The target was a lipoyl-binding domain-containing protein from Betaproteobacteria.

Target sequence: MNNDKLLLTKDHIWIKPLEGNHIQVGVSDYAQDLLGDIVFIELKENEQISSGDPFGVIESVKTASDLVSPCDLKITRINSELLDNLTDVNDRPYESWICEVEALSSYETMSIDEYEKLVG

Starting antibody Fv, numbered sequentially along each chain: VH: QVQLVQSGAEVRKPGASVTVSCKTSGYNSTKQDIVWVRQAPGQGLEWMGVISPISGVAYFAQKFKGRVTLTRDTSTSTVFMELSSLRSDDTAIYYCARRILDSSIGWFLIGDSFWGQGTLVTVSS VL: DIVMTQSPLSLPVTPGEAASISCRSSQSLLSKYGYNFLDWYLQKPGQSPQLLIYLASNQATGVPHRFSGSGSGTEFTLKISRVEAEDVGVYYCMQFRDLFTFGQGTKVEIK

Predicted complex (target, then binder):
């Protein structure tokens, strides 16, 4: 059991609510296990992204996957320290926020317990 | 509609270098890594390396470290494999390939692969 | 590196017979969440390889149902329920748990 404030989406994005309508997002332990060693993350800065569209791409040595937006959003902050040490995504996925976003619409989530039953 | 088209056959002498290109086209995303595989006459498939066409990050089989270079040109959707210090046992067909993995709900990985037509590289004196 | 070992290396078959090819890995290919990172490819004479089975047991697009994959961890099997003449070629397993490694290949031919 990780953090009492973490929520997850069906597209394997975790969400940690911040103040106001801002959230931190990252990838679940399931996602990093499936992808393998993470080598690159690309994010769509400076634009508004619609729910269900990718806000970025996460890439491992063997494949890449879209980071699917849980809501309408705009990226407000990128975790540059994480981008300089991507092994943290594999080792500590729930501590490894990728970016902060302004959530511009509602988002569907589940608890970490519900998510773990779904994936595993 | 996804196609990987490789450059034509090459003949080289030992000690030279060769570059094989692999151009991607079609509907598919350019996000997936490009894998390079070779096959010597009468032999099996041998993985050489992989490159991301997006990031340019590359990884190599230990056997080829120091001799193989993978690069890309994003403007033309083309990746390049250069093999240096050629020997006669580098005579082979060289393939580029792409795997498609779908990261949708439940991570149902819809597996497809697309391979180039192969490029014969002959190394002879 | 993960080593992949196929058997048999040569498999002569009569059309209509079943065929079975095994593949063993030196390390487990099973992920924490139950995926096996193993594919099967067929290379028909004079052609590039084509994907048959992905993640040990899933048929790739357009692959006939007579091809099936099974196994987990370190032991995997490709089965052809009724071999047809068009199925001749060399079959390869490939792991992608840690980079990529092919097995040696199994040559299937009509006897």
């Amino acid at each position: 059991m990780n953090n009492d404030k973490l929520l997850l989406t069906k597209d394997h994005i975790w969400i940690k609510p911040l103040e106001g309508n801002h959230i931190q997002v990252g990838v679940s332990d399931y996602a990093q296990d499936l992808l393998g060693d993470i080598v690159f993350i690309e994010l769509k800065e400076n634009e508004q992204i619609s729910s269900g569209d990718p806000f970025g791409v996460i890439e491992s040595v063997k494949t890449a996957s879209d980071l699917v937006s849980p809501c309408d959003l705009k990226i407000t902050r990128i975790n540059s320290e994480l981008l300089d040490n991507l092994t943290d995504v594999n080792d500590r996925p729930y501590e490894s926020w990728i970016c902060e976003v302004e959530a511009l619409s509602s988002y569907e989530t589940m608890s970490i317990d519900e998510y773990e039953k779904l994936v595993g | 509609q996804v196609q990987l088209v490789q450059s034509g056959a090459e003949v080289r002498k030992p000690g030279a270098s060769v570059t094989v290109s692999c151009k991607t086209s079609g509907y598919n995303s350019t996000k997936q890594d490009i894998v390079w595989v070779r096959q010597a006459p009468g032999q099996g498939l041998e993985w050489m390396g992989v490159i991301s066409p997006i990031s340019g990050v590359a990884y190599f089989a230990q056997k080829f470290k120091g001799r193989v270079t993978l690069t890309r040109d994003t403007s033309t959707s083309t990746v390049f494999m250069e093999l240096s210090s050629l020997r006669s046992d580098d005579t082979a067909i060289y393939y580029c390939a792409r795997r498609i993995l779908d990261s949708s709900i439940g991570w149902f990985l819809i597996g497809d692969s697309f391979w180039g037509q192969g490029t014969l590289v002959t190394v002879s004196s | 590196d993960i080593v992949m070992t196929q058997s048999p290396l040569s498999l002569p078959v009569t059309p209509g017979e079943a065929a079975s090819i095994s593949c063993r890995s030196s390390q487990s290919l099973l992920s924490k969440y139950g995926y096996n990172f193993l594919d099967w490819y067929l290379q028909k004479p004079g052609q590039s390889p084509q994907l048959l089975i992905y993640l040990a047991s899933n048929q790739a697009t357009g692959v006939p149902h007579r091809f099936s994959g099974s196994g987990s961890g370190t032991e995997f099997t490709l089965k052809i329920s009724r071999v047809e003449a068009e199925d001749v070629g060399v079959y390869y397993c490939m792991q992608f748990r840690d980079l990529f490694t092919f097995g040696q290949g199994t040559k299937v031919e009509i006897k």

All structures and effects on binding here were a model's predictions, plausible guesses rather than measurements.

The first candidate paired light-chain S31L with light-chain F100L, and it ranked about level with the starting design. The serine had hydrogen-bonded to target D33, while the leucine that replaced it lay against target D33 and L34. At position 100, the smaller side chain gave up the ring's contact with target K62. Gains and losses may have cancelled, and the starting design remained the current lead.

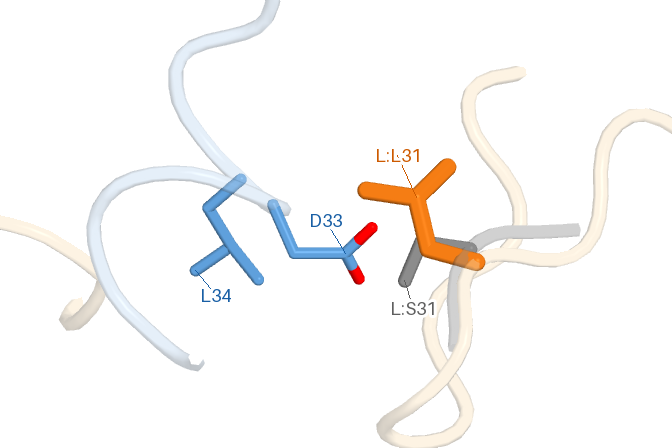
Light-chain S31L beside target D33 and L34, with the old side chain in gray, the new one in orange and target residues in blue. These views use one predicted model apiece and draw its polar contacts as dashes; some don't hold up in repeat predictions, and the text doesn't count them.

Next came heavy-chain L101H with light-chain F100Y, and the predicted effect was neutral. Histidine turned a nonpolar contact with target T63 into a hydrogen bond, but heavy-chain Q32 lost its own bonds to target T63 and the A64 backbone. The tyrosine only grazed target V61 and K62. This looked like a reshuffling of partners, and neither edit was kept.

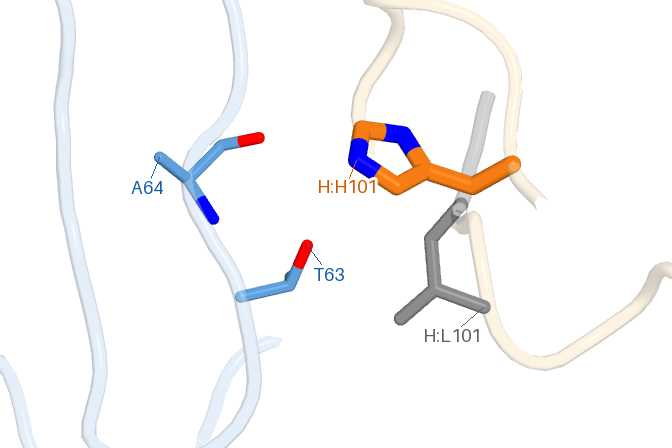
Heavy-chain L101H with target T63 and A64.

Light-chain Y33H, on its own, ranked worse. The tyrosine had spread across target D29, Y30, D33 and V119 and hydrogen-bonded to D29. Histidine found a side-chain bond to target D33, but lost the bond to D29 and no longer reached V119. The shorter reach may explain the cost, although heavy-chain W107 also shed contacts in this model. The tyrosine stayed.

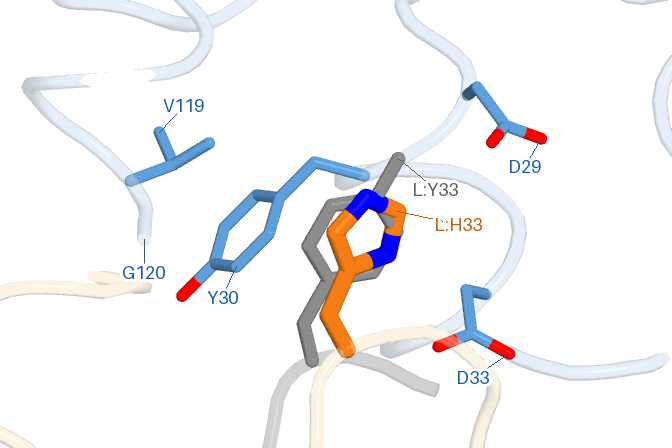
Light-chain Y33H among target D29, Y30, D33 and V119.

The heavy-chain combination of S55D, G106A and L109S was computed to be unfavorable. Serine 55 had hydrogen-bonded to target E59, and aspartate put a negative charge beside that same carboxylate. Serine at 109 gave up the leucine's hydrophobic contact with target L34, while position 106 had little contact to lose. Repulsion was a plausible cause, but the edits were not separated, and all three were dropped.

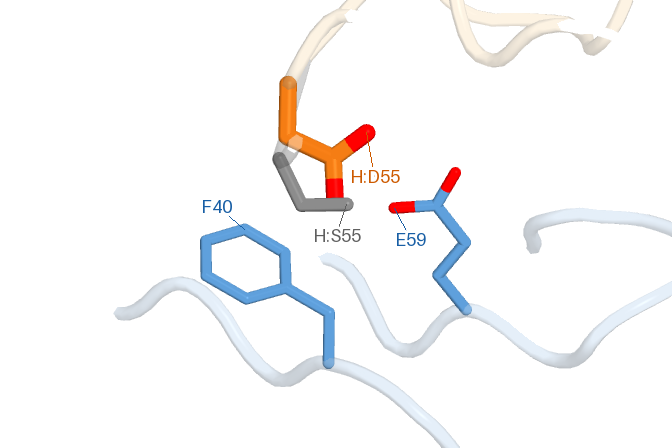
Heavy-chain S55D next to target F40 and E59.

Heavy-chain L109I left the ranking essentially unchanged. The leucine had rested on target L34, whereas the isoleucine found no lasting partner. That contact was apparently dispensable in this setting, and the current lead stood.

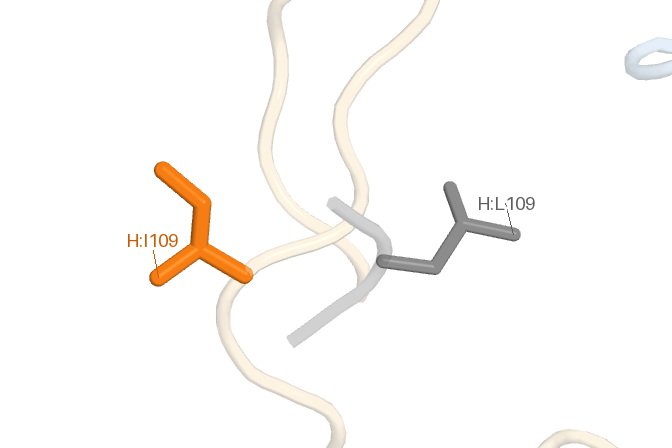
Heavy-chain L109I, with the old binder laid onto the new pose and no target residue near enough to draw.

Heavy-chain D33N was expected to help. The aspartate, in the first heavy-chain loop, had been sitting close to target E59, one negative charge against another. Asparagine has nearly the same shape but is neutral and can donate hydrogen bonds, and it bonded to the backbone of target S60 and V61. Elsewhere, heavy-chain I105 took over from heavy-chain W107 against target A31, L35 and S65. Here the credit belonged to a single edit, which most likely worked by replacing a repulsion with an attraction. This candidate became the current lead.

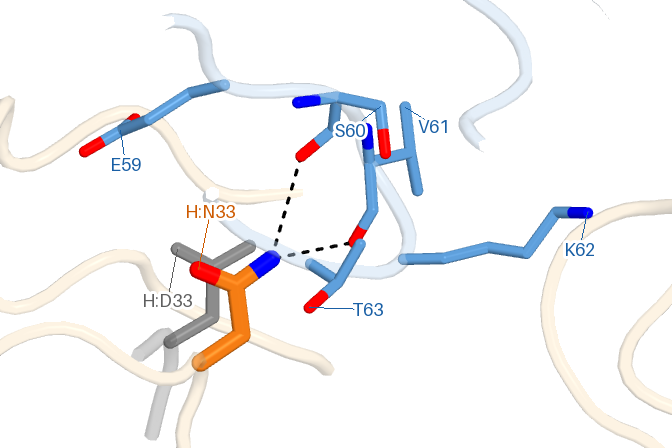
Heavy-chain D33N along the target stretch from E59 to T63.

On that background, heavy-chain W107G with light-chain Y35F ranked better. The tryptophan had by then been touching only target H12, and when glycine replaced it, heavy-chain I105 picked up that contact. The phenylalanine lacked the hydroxyl that had bonded to target Y30, but its ring still lay against target Y30 and L34. Light-chain Y33, meanwhile, gained a hydrogen bond to target E116. Removing an underused bulky group may have let the loops settle, though either edit could have been responsible. Both were carried forward.

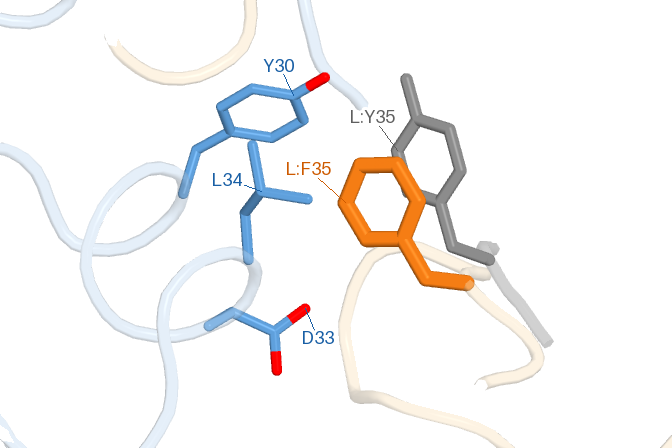
Light-chain Y35F with target Y30, D33 and L34.

Light-chain L99M made no appreciable difference to the prediction. The leucine had only brushed target V61, and the longer, more flexible methionine made fuller contact with it. Closer packing here was evidently not enough to matter, so the leucine remained.

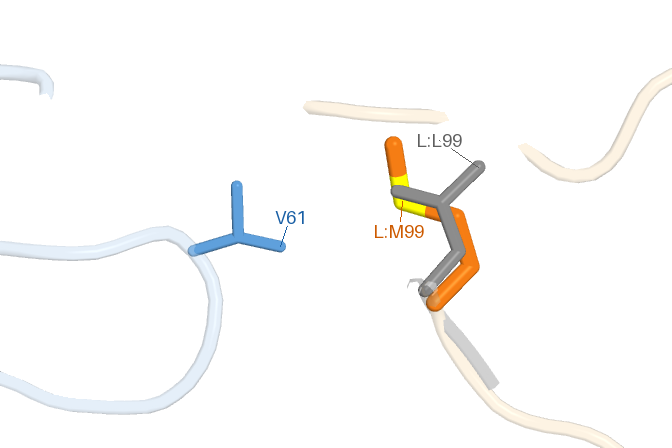
Light-chain L99M beside target V61.

For heavy-chain S52L, I105S and L109V together, the predicted effect was positive. Leucine 52 traded the serine's hydrogen bond to target E59 for packing across target V39, E59 and S60. Its neighbor, heavy-chain I54, gained contacts with target F40 and E42 and a backbone hydrogen bond to E59. In the third heavy-chain loop, serine 105 abandoned the isoleucine's contacts with target H12, A31, L35 and I58, while valine 109 met target L34, which the leucine had stopped touching steadily.

A snugger second heavy-chain loop may have outweighed what was lost, but no edit could be singled out. All three entered the current lead.

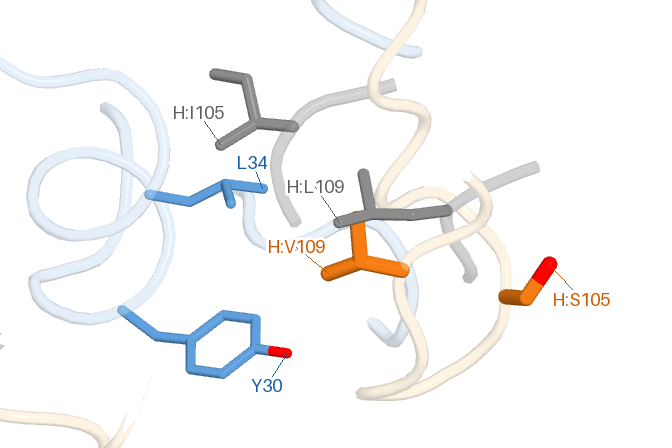
Heavy-chain I105S and L109V near target Y30 and L34, with the old binder laid onto the new pose.

Heavy-chain G106N was computed to be neutral. Glycine had skimmed target K10 and L118, and asparagine only skimmed L118. The position seemed too peripheral for this side chain to count, and the edit was left behind.

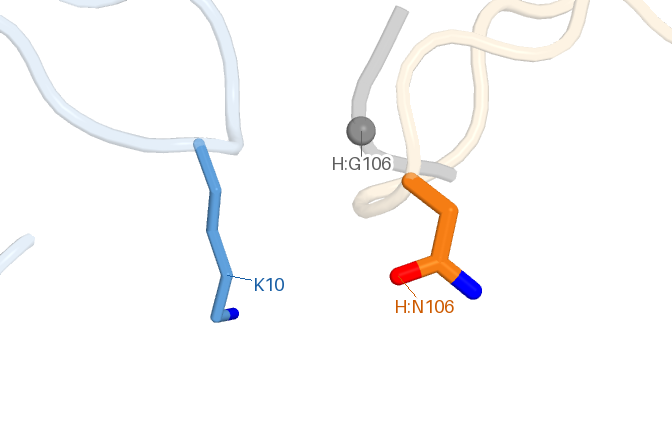
Heavy-chain G106N with target K10.

Light-chain Y33H then came up again, and this time it ranked on a par with the current lead. Histidine gave up the tyrosine's hydrogen bonds to target D29 and E116 and its contact with V119, while staying against target D29, Y30 and D33 and adding a side-chain bond to D33. Much the same exchange had been expected to hurt the starting design, and the local contacts did not explain the difference. Perhaps the intervening edits had made the interface less dependent on this ring. Tyrosine was retained.

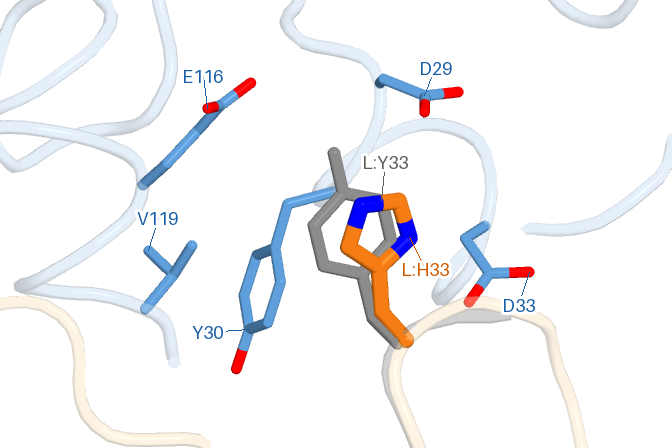
Light-chain Y33H among target D29, Y30, D33, E116 and V119.

A candidate carrying heavy-chain I54Y, S55D and Y59Q was expected to hurt. Isoleucine 54 had covered target F40, E42, V57 and E59, and serine 55 had touched F40 and bonded to E59. Neither replacement held on to the target. Glutamine 59 kept only a glancing contact with target V61, where tyrosine had lain over V39 and V61, and unedited heavy-chain V57 lost target V39 as well. Extra bulk at 54 or an acid facing the target's glutamate could have pushed the loop away. S55D had now appeared in two unfavorable candidates, though never alone. None of these edits was adopted.

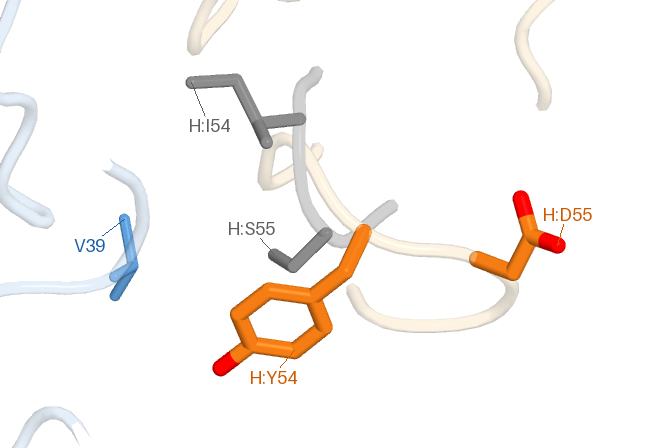
Heavy-chain I54Y and S55D with target V39, the old binder laid onto the new pose.

With heavy-chain L52R, the predicted effect was negative. Arginine formed a salt bridge with target E59 and a hydrogen bond to the S60 backbone, which might sound attractive. But the leucine's contact with target V39 disappeared, heavy-chain N33 lost its bond to target S60 and its contact with T63, and heavy-chain I54 came off target E42. A long charged side chain is costly to strip of water, and this one probably disturbed its neighbors too. Leucine kept its place.

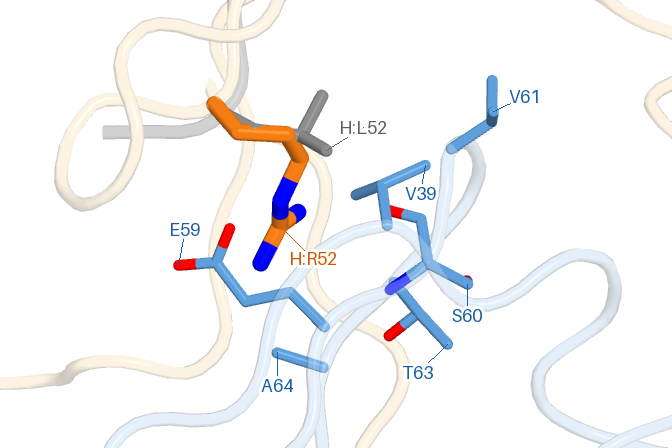
Heavy-chain L52R surrounded by target V39, E59, S60, V61 and T63.

Light-chain F96S ranked about the same as the current lead. The ring's contact with target K62 vanished, but the hydrogen bond from the binder's backbone to that lysine survived. A backbone bond needs no particular side chain, which may be why so big a change was tolerated. The edit was not taken up.

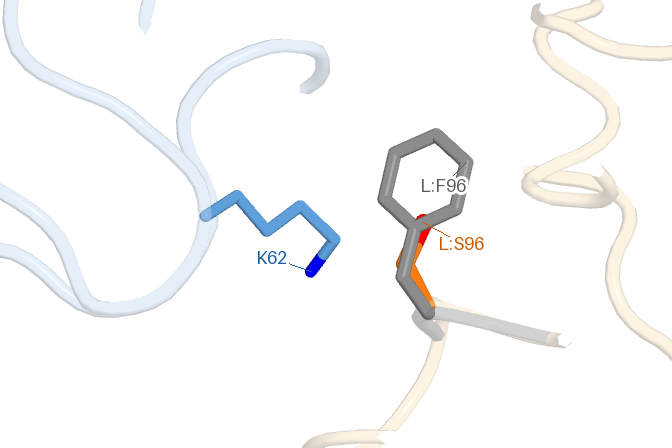
Light-chain F96S beside target K62.

Heavy-chain Y59R and G107Q, together with light-chain G34S, were expected neither to help nor to hurt. Arginine 59 sat more loosely on target V39 and V61 than the tyrosine had. Glutamine 107 reached target L118 but lost the glycine's backbone bond to target Y30, and serine 34 gave up only a faint contact with target D33. These small trades may have balanced, and the current lead was unchanged.

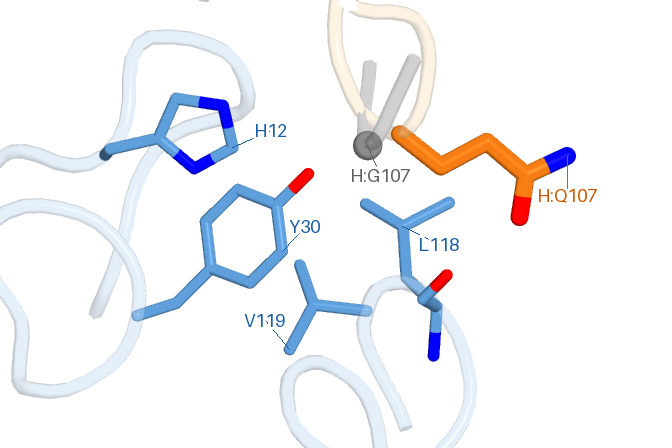
Heavy-chain G107Q with target H12, Y30, L118 and V119.

Heavy-chain N28E with heavy-chain I54V had a neutral predicted effect. Valine lost the isoleucine's contact with target V57 but preserved those with target F40, E42 and E59, including the backbone bond. Glutamate 28 brought a negative charge near target D66, which the asparagine had scarcely touched. Water may have screened that repulsion at the edge of the interface. Neither edit was kept.

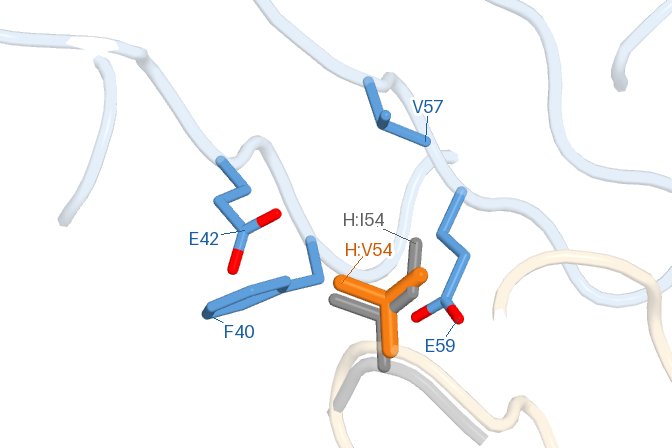
Heavy-chain I54V against target F40, E42, V57 and E59.

The best design overall was therefore the one carrying heavy-chain D33N, S52L, I105S, W107G and L109V, with light-chain Y35F. It ranked far better than the start, and its interface was predicted with confidence.

Final sequence: VH: QVQLVQSGAEVRKPGASVTVSCKTSGYNSTKQNIVWVRQAPGQGLEWMGVILPISGVAYFAQKFKGRVTLTRDTSTSTVFMELSSLRSDDTAIYYCARRILDSSSGGFVIGDSFWGQGTLVTVSS VL: DIVMTQSPLSLPVTPGEAASISCRSSQSLLSKYGFNFLDWYLQKPGQSPQLLIYLASNQATGVPHRFSGSGSGTEFTLKISRVEAEDVGVYYCMQFRDLFTFGQGTKVEIK

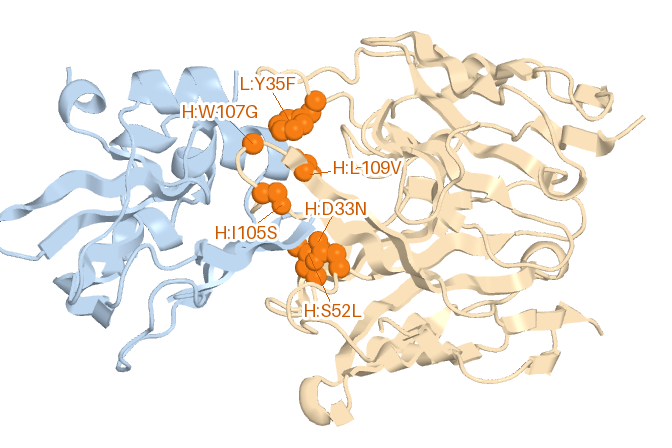
The whole final complex, with the target in pale blue, the binder in pale orange and side chains that differ from the start as orange spheres.

So what did this target want from a binder? Around target V39, F40 and E59 to T63, the predictions favored uncharged heavy-chain residues that fitted closely. The clearest case was asparagine at 33, bonding to the target backbone. Alongside it were leucine at 52, a branched aliphatic residue at 54 and a small hydrogen-bonding serine at 55, with heavy-chain K31 forming a salt bridge to target D66.

On the target helix bearing D29, Y30, D33 and L34, the favored design used light-chain S31 for a hydrogen bond, K32 for a salt bridge, and aromatic rings at 33, 35 and 37 for packing. Tyrosine was the safer choice at light-chain 33, whereas 35 could do without its hydroxyl. Target K62 was held by the backbone of light-chain 96 and 97 and by heavy-chain R99. The third heavy-chain loop laid L101 and V109 against target L34, and needed no bulk at 105 or 107.

The predictions argued against an acid near target E59, against arginine at heavy-chain 52 despite its salt bridge, and against combining a large ring at heavy-chain 54 with more polar neighbors. What they favored at that glutamate was neutral hydrogen bonding, surrounded by close nonpolar packing.